Mutations at the interface between an antibody Fv and a bacterial dynein gamma chain protein

The target is a bacterial protein annotated as a dynein gamma chain, and its sequence, which may represent a single domain, is: MCTNGINTGQFEQMIDQIDDHIKLERRWAHTLAHNASDAGFETVGEKLHQVQALLDEVRATLDDAKDALEDDAQNASGVTVSLV

The binder is an antibody Fv that starts from these heavy and light chains: VH: DVQLQESGPSLVKPSQTLSLTCSVTGDSISVRSWSWIRKFPGNRLEYMGYVRTSGFTKYNPSLKSRISITRDTSKNQYYLDLNSVTTEDTATYYCANKRLTYWGQGTLVTVSA VL: DIVLTQSPATLSVTPGNSVSLSCRASQSVDAYLHWYQQKSHESPRLLIKYANLLHSGIPSRFRGRGRGTRFRLSINSVETEDFGMYFCQQTYQKPPTFGGGTKLEIK

Co-folded model of the target and the binder:
Amino acid sequence: MCTNGINTGQFEQMIDQIDDHIKLERRWAHTLAHNASDAGFETVGEKLHQVQALLDEVRATLDDAKDALEDDAQNASGVTVSLV
Amino acid sequence: DVQLQESGPSLVKPSQTLSLTCSVTGDSISVRSWSWIRKFPGNRLEYMGYVRTSGFTKYNPSLKSRISITRDTSKNQYYLDLNSVTTEDTATYYCANKRLTYWGQGTLVTVSA
Amino acid sequence: DIVLTQSPATLSVTPGNSVSLSCRASQSVDAYLHWYQQKSHESPRLLIKYANLLHSGIPSRFRGRGRGTRFRLSINSVETEDFGMYFCQQTYQKPPTFGGGTKLEIK
């Protein structure tokens, strides 16, 4: 479809695949954090909640990358669109 | 999976503030950008604005002085406030993510005396 | 603002036949044109992103094409579930804007 070095839609789909994996890892970290707390492993539970929070930051960053994708693709093609 | 549900009043009087809530399940609202869309009678759709993961907002210029989109990550909800409504604001209001891959079911809000 | 004009306003078809819906932009939107379906009493559903990329979970009978100012959505062998409204949307220029819709109805 697009030959401008980056297919915007396909790149977005690839980022979505990464996000899907991170969402699963976040769920695992959450479940394990609760299991650790239930077993009385309080420090382990706290660290796993910290892992959960870091994975949320990864996901937010992936979303920001998708938001930038259209603008970057337009700039790479040499087209600048004025915004109202 | 990801699900969105609008809630709020179905009737608002002119000059009042229209306030809606979007409740999100299946994902944390902190990891996505979220938007509000409305559909007027006659099938005209309008993209109202969004809030990003950072909390940054951007609004349709036609609404900028009247619109506010906020969120509460502890409740996993985000909100629409539209000030000083008129009968021309009668529409079905949808919450959705910014890229419009997930939509709520929509809620009809009628503005009348 | 970029105006999107959809035609025809209404398209009547017998299930099993194929149709093509048009969306024209008042200026180039490159490939930043997306298609949504909205059935009665439902929210819109994304069908096609970036003119021709089928969204996950959408049947392959839907096909998009176009670039610049002229775009089409094709539905091969229309099924009874396909009746409803179809909207195009551009994201090339802010604010994003939508077309006025095409109603697909049973003949």

The site is largely helical and acidic. Target Asp56, Asp63, Asp64, Asp67 and Glu70 form a strip interrupted by Arg59 and Lys66, with Glu12 and Lys23 nearby. The heavy chain covers most of the strip, while the light chain lies over Gly9, Glu12, Glu70 and Gln74. Numbering runs sequentially along each chain, without an antibody scheme. Binder residues are marked heavy or light, and their contact partners always belong to the target.

Every structure and every statement about binding here comes from computation, not experiment. Each step mutates the template, the best design so far, which changes only when a variant outranks it.

The first step is light Asn52→Ser, and predicted binding drops sharply. This CDR-L2 asparagine has no steady contact with the target, yet the serine variant cannot be placed with confidence. The contacts offer no explanation, although an effect on loop shape is conceivable.

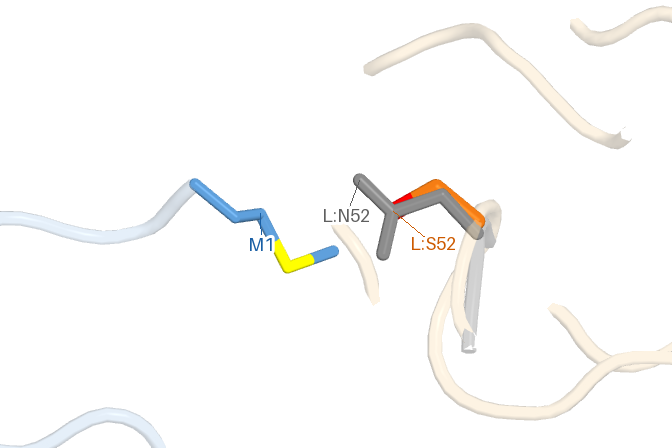
Light Asn52→Ser near target Met1, overlaid on the template's pose, with the old side chain gray, the new one orange and target residues blue. Here and below, any dashes link polar atoms that lie close in one sampled model; only those that persist from model to model count as bonds in the text.

Light Tyr92→Val, in CDR-L3, seems inconsequential for modelled binding. The tyrosine lies against Gln74 and forms a backbone hydrogen bond with it, whereas valine only grazes that residue. The ring appears dispensable here, but the template keeps it.

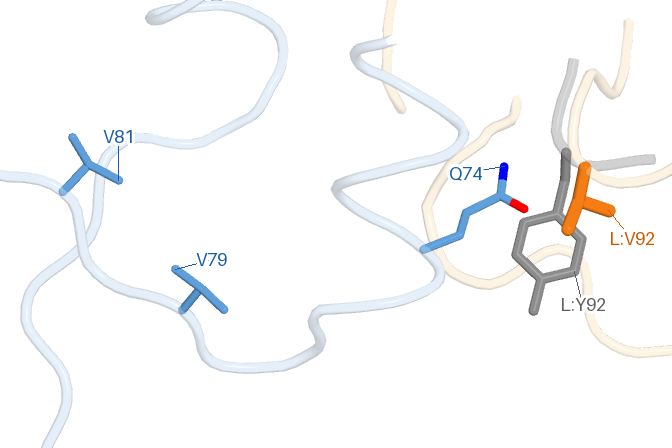
Light Tyr92→Val with target Gln74, Val79 and Val81.

Light Lys49→Glu together with light Pro95→Ala likely makes a looser binder, by prediction. The framework lysine forms a salt bridge with Glu12, and the proline has no steady contact. No reliable pose emerges. Setting one carboxylate against another is a plausible cause, though losing the proline may also loosen CDR-L3.

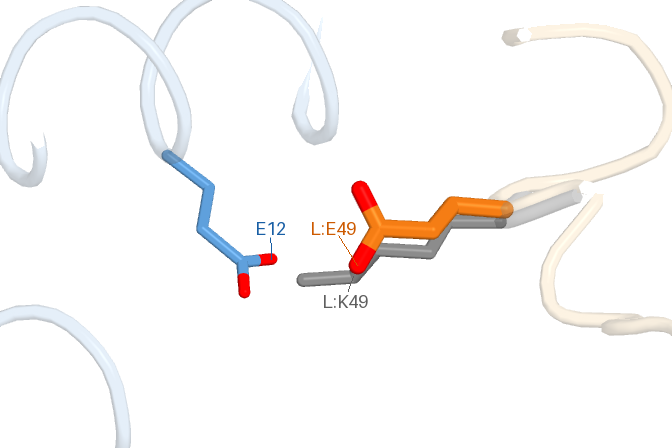
Light Lys49→Glu beside target Glu12, overlaid on the template's pose.

Were the binder to take on heavy Arg99→Lys and light Tyr32→Asn, the expected result would be essentially unchanged binding. The CDR-H3 arginine bridges Glu12, Asp63 and Asp67 while lying against the like-charged Lys66. Lysine retains the Glu12 bridge and the Lys66 packing, and asparagine scarcely reaches Glu70 and Gln74, which the tyrosine covers. Preserving the positive charge may be enough, but neither mutation is kept.

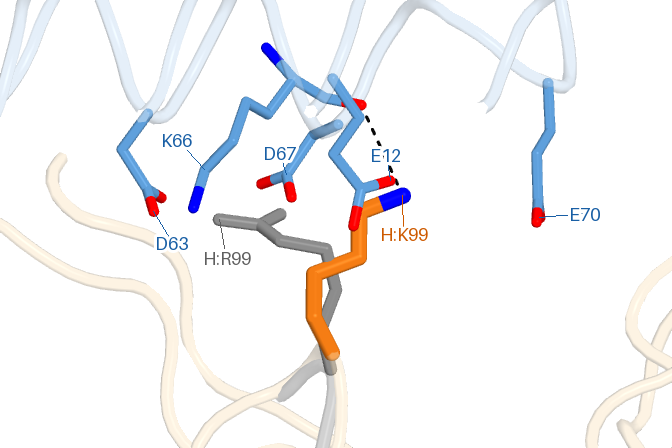
Heavy Arg99→Lys with target Glu12, Asp63, Lys66, Asp67 and Glu70.

The variant with heavy Ser33→Phe and light Lys94→Val, set against the template, is predicted to be a much weaker binder. The CDR-H1 serine hydrogen-bonds to Asp63 and Asp67, while the lysine only brushes Asp71. The variant's placement is uncertain. A bulky ring without a donor probably suits these carboxylates poorly, although the valine may contribute.

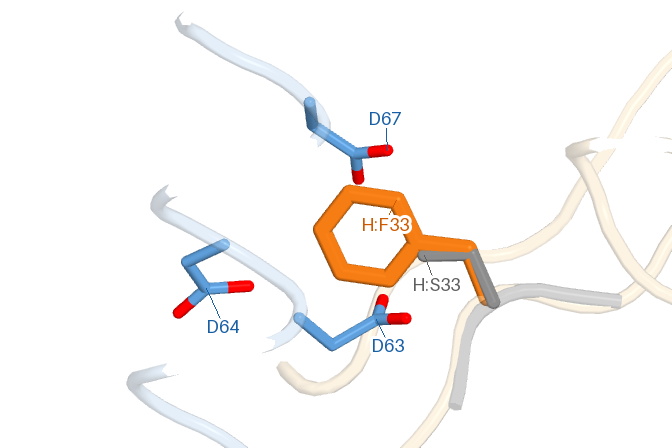
Heavy Ser33→Phe with target Asp63, Asp64 and Asp67, overlaid on the template's pose.

So, heavy Val31→Lys with heavy Arg32→Ala versus the template: the variant is computed to bind far more weakly, and has no dependable pose. The valine rests on Asp56 and Arg59, and the arginine sits near Arg59 and Lys66. Removing that apparent repulsion does not rescue the pair, perhaps because the lysine puts a new positive charge beside Arg59 and disturbs the packing.

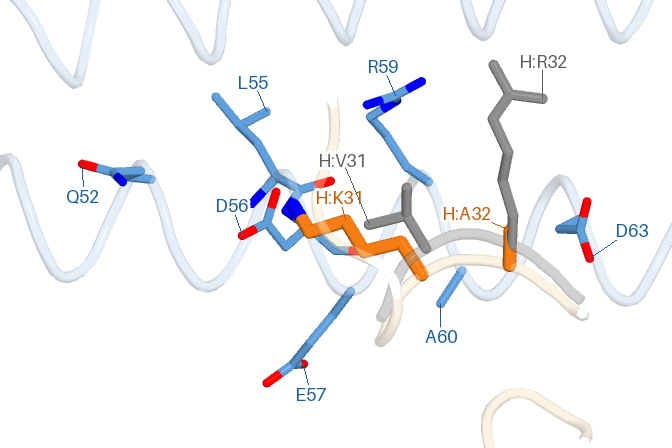
Heavy Val31→Lys and Arg32→Ala near target Asp56, Arg59, Ala60 and Asp63, overlaid on the template's pose.

Given heavy Arg99→Gln and light Pro95→Ser, predicted binding falls. The Fv adopts a different pose, in which the glutamine touches Ala60 and hydrogen-bonds to Asp63 and Asp64, replacing the arginine's salt bridges. Light position 95 has no steady contact in either form. Since lysine is tolerated at heavy 99, the lost charge is a reasonable suspect, though it is not isolated.

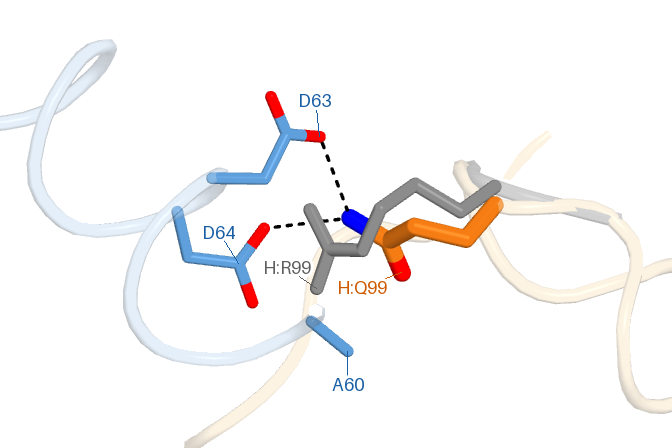
Heavy Arg99→Gln with target Ala60, Asp63 and Asp64, the old binder overlaid on the new pose.

Heavy Thr53→Ile and heavy Arg99→Ile, placed in the template, seem strongly unfavorable to modelled binding. The CDR-H2 threonine contacts Ala60 and Asp63 and hydrogen-bonds to Asp64. Isoleucine can replace neither that bond nor the arginine's salt bridges, and the pose becomes unreliable. Two hydrocarbon side chains presumably leave the acidic strip short of partners.

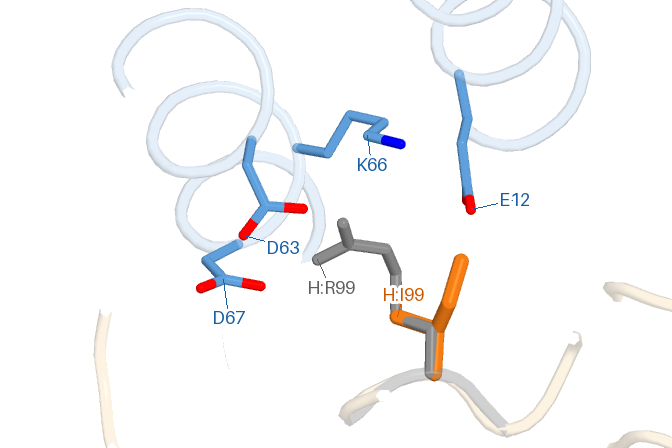
Heavy Arg99→Ile with target Glu12, Asp63, Lys66 and Asp67, overlaid on the template's pose.

Heavy Asp27→Met with light Lys94→His is predicted to make a much looser binder. The CDR-H1 aspartate forms a salt bridge with Arg59 that methionine cannot supply, and no clear pose results. That loss may explain the outcome, but both variants that replace light Lys94 fare badly, so its faint contact with Asp71 may understate its role.

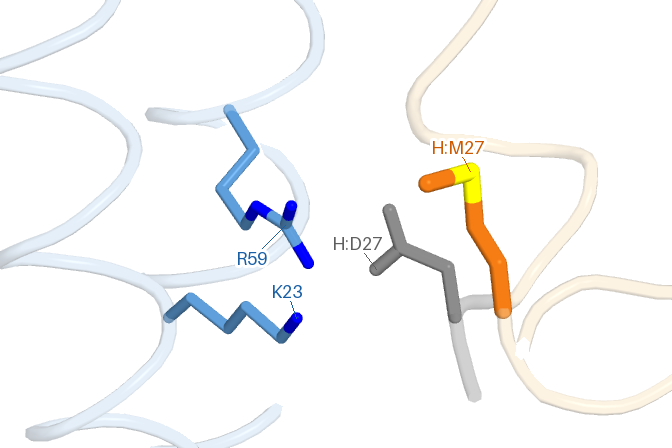
Heavy Asp27→Met with target Lys23 and Arg59.

Were the binder to take on light Tyr32→Phe, the computed result would be an improvement in binding. Without its hydroxyl, this CDR-L1 ring shifts its packing from Glu70 and Gln74 to Ala73 and Gln74, while heavy Arg99 loses its bridge to Glu12. A nonpolar ring plausibly suits the alanine's methyl group. This single mutation enters the template.

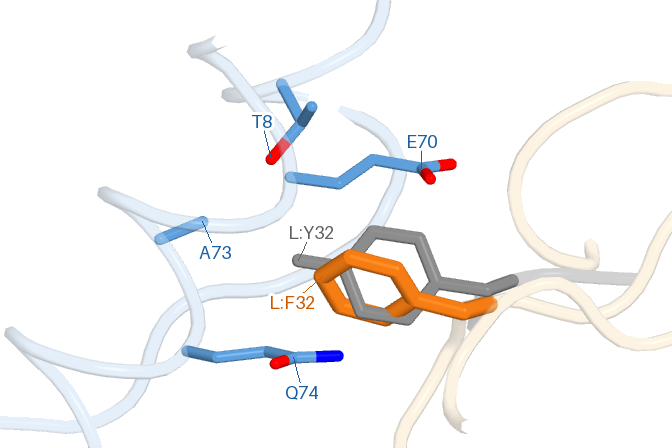
Light Tyr32→Phe with target Thr8, Glu70, Ala73 and Gln74.

The variant with heavy Val31→Tyr and light Phe32→Leu is expected to be a far weaker binder than the template, and cannot be positioned reliably. Tyrosine may crowd the valine's place against Asp56 and Arg59, and leucine lacks the flat face that meets Ala73 and Gln74. The earlier tolerance of asparagine at light 32 points tentatively toward the tyrosine.

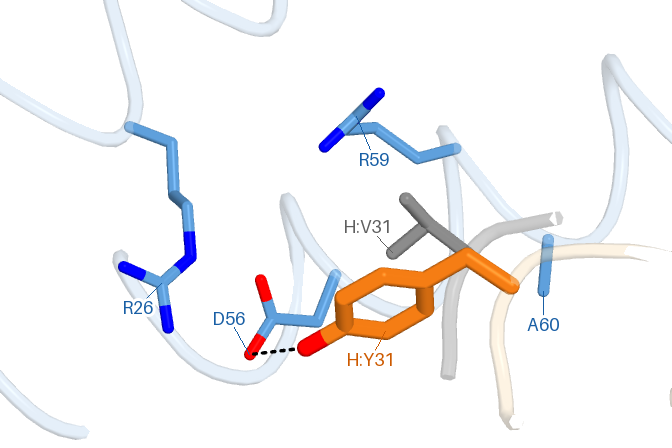
Heavy Val31→Tyr with target Arg26, Asp56, Arg59 and Ala60.

So, heavy Gly26→Ser with light Lys49→Tyr versus the template: the variant binds more weakly in the model. Serine preserves the backbone hydrogen bond to Lys23. Tyrosine gives up the Glu12 salt bridge for packing and a hydrogen bond at Gln13, and heavy Arg99 trades its Asp63 bridge for Glu12. As with glutamate at light 49, the result suggests that Glu12 prefers a positive partner there.

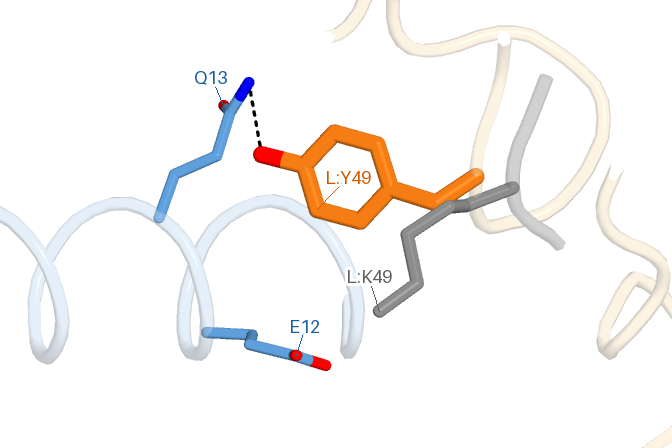
Light Lys49→Tyr with target Glu12 and Gln13.

With heavy Arg32→Gly and heavy Ser33→Gly, predicted binding drops steeply and no pose is trustworthy. The arginine's proximity to Arg59 and Lys66 is removed, but so is the serine hydroxyl that bonds to Asp63. Consecutive glycines may also make CDR-H1 too flexible.

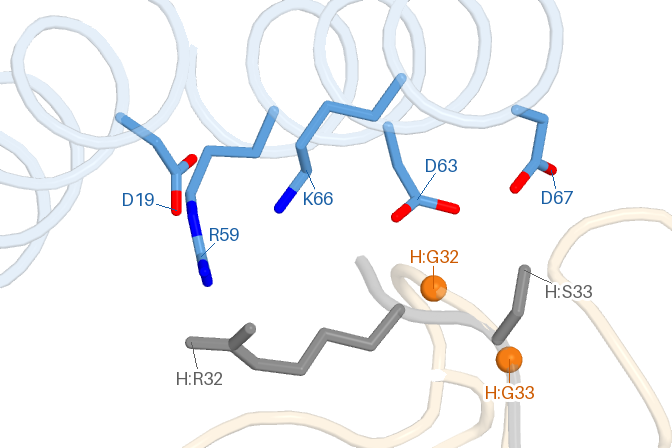
Heavy Arg32→Gly and Ser33→Gly with target Asp19, Arg59, Asp63, Lys66 and Asp67.

Heavy Ser30→Arg and light Tyr92→Val together seem highly favorable to computed binding. Where serine hardly reaches Ala60, arginine lies on Asp56 and forms a salt bridge with Glu57. Valine leaves Gln74 for the hydrophobic Val79, which light Asp30 also contacts. Heavy Arg32 gains a bridge to Asp19 and heavy Arg99 regains Glu12, while heavy Ser33, Arg52 and Thr53 each lose a contact. The valine's earlier neutrality hints at a role for the arginine, but that comparison uses a different template. Both mutations are carried forward.

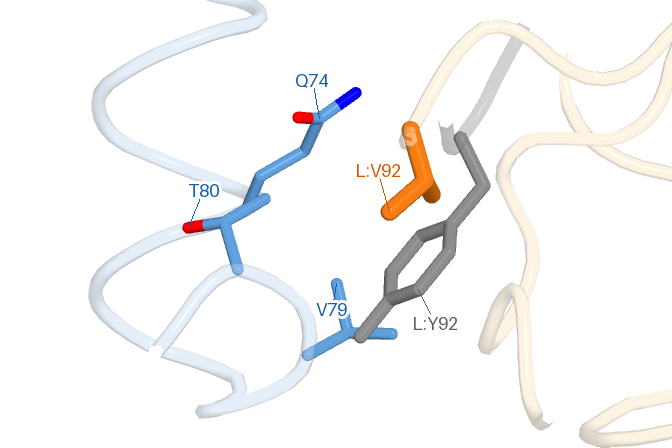
Light Tyr92→Val with target Gln74, Val79 and Thr80.

Heavy Val31→Leu with heavy Thr53→Met likely gives a much looser binder in the model. Leucine packs against Asp56 and Ala60 rather than Asp56 and Arg59, and methionine touches Ala60 and Asp64 without the threonine's hydrogen bond. Heavy Arg32 switches from Asp19 to Asp63, which heavy Arg99 also engages, and heavy Gly26 and Asp27 both release Lys23. The larger side chains appear to displace CDR-H1.

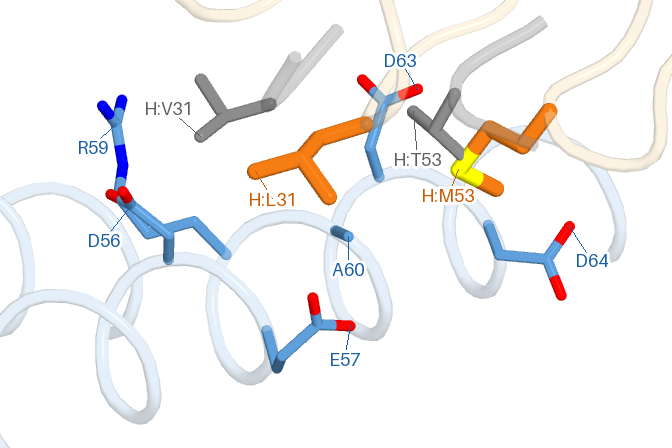
Heavy Val31→Leu and Thr53→Met with target Asp56, Arg59, Ala60 and Asp64.

Were the binder to take on heavy Arg32→Thr and light Tyr50→Lys, the predicted result would be a loss of binding. Threonine hydrogen-bonds to Asp63 but forfeits the Asp19 bridge. The CDR-L2 tyrosine covers Thr8, Gly9, Glu12 and Glu70 and hydrogen-bonds to both glutamates, whereas lysine only bridges Glu70. Heavy Arg30 gains a bridge to Asp56, but heavy Arg99 loses Glu12 and Glu70. Charge alone seems a poor substitute for the ring, though either mutation could be responsible.

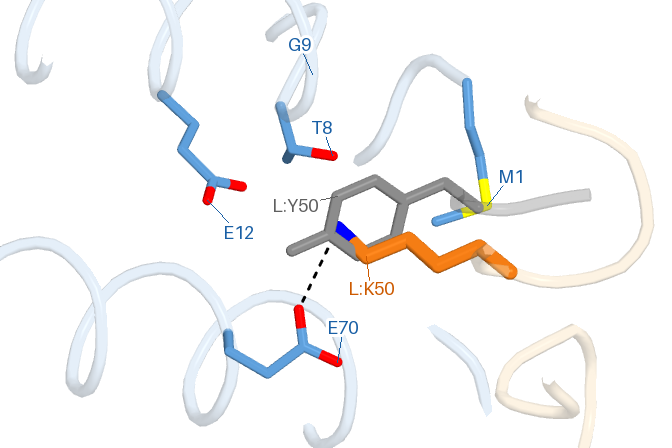
Light Tyr50→Lys with target Met1, Thr8, Gly9, Glu12 and Glu70.

The variant with heavy Gly26→Asp and light Leu53→Thr, set against the template, is predicted to be a stronger binder. Aspartate keeps the backbone hydrogen bond to Lys23 and adds a salt bridge. Threonine stays on Gly9 but drops the leucine's contact with Gln13. Nearby, light Ala51 and Asn52 reach Met1, and the light Leu54 backbone bonds to Gln13. The added charge pair and a closer seating of CDR-L2 could each help, and both mutations are kept.

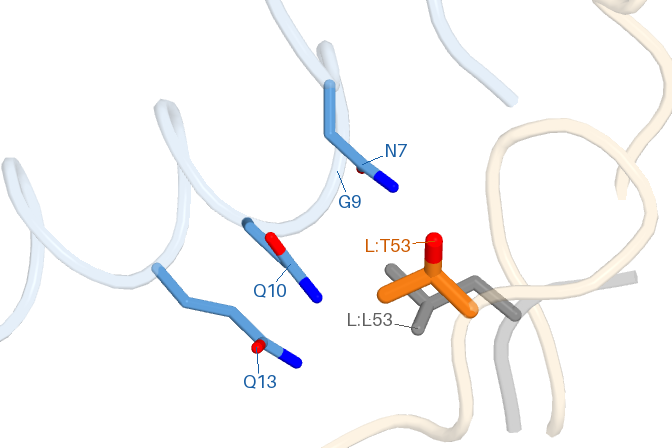
Light Leu53→Thr with target Asn7, Gly9, Gln10 and Gln13.

This variant is the best design overall, with a confidently modelled interface and far better predicted binding than the start. It carries heavy Gly26→Asp and Ser30→Arg, with light Tyr32→Phe, Leu53→Thr and Tyr92→Val: VH: DVQLQESGPSLVKPSQTLSLTCSVTDDSIRVRSWSWIRKFPGNRLEYMGYVRTSGFTKYNPSLKSRISITRDTSKNQYYLDLNSVTTEDTATYYCANKRLTYWGQGTLVTVSA VL: DIVLTQSPATLSVTPGNSVSLSCRASQSVDAFLHWYQQKSHESPRLLIKYANTLHSGIPSRFRGRGRGTRFRLSINSVETEDFGMYFCQQTVQKPPTFGGGTKLEIK

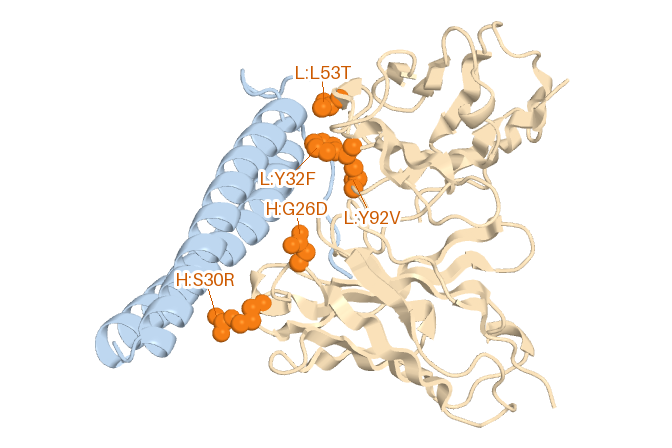
The final complex, with the target pale blue, the binder pale orange and side chains that differ from the start as orange spheres.

The predictions favor charges matched to their local surroundings, although paired mutations leave most individual contributions inferred. Heavy Arg52, Lys98 and Arg99 meet Asp67, heavy Arg99 also reaches Glu12 and Glu70, heavy Arg32 pairs with Asp19, and light Lys49 with Glu12. The basic Lys23 and Arg59 call for aspartates at heavy 26 and 27. Heavy Arg30 belongs to the largest gain, though its contacts are not evident in the final complex.

Close to the acidic strip, the models prefer compact residues: valine at heavy 31, and small hydroxyl side chains at heavy 33 and 53. On the light chain they favor tyrosine at 50 between the two glutamates, phenylalanine at 32 over Ala73 and Gln74, and valine at 92 against Val79. Light Asn52, which ultimately bonds to the Met1 backbone, appears worth preserving despite its initial lack of contacts. The predictions discourage enlarging heavy 31, 33 or 53, removing the positive charge at heavy 32, heavy 99 or light 49, and placing hydrophobic side chains where the target's carboxylates need polar partners.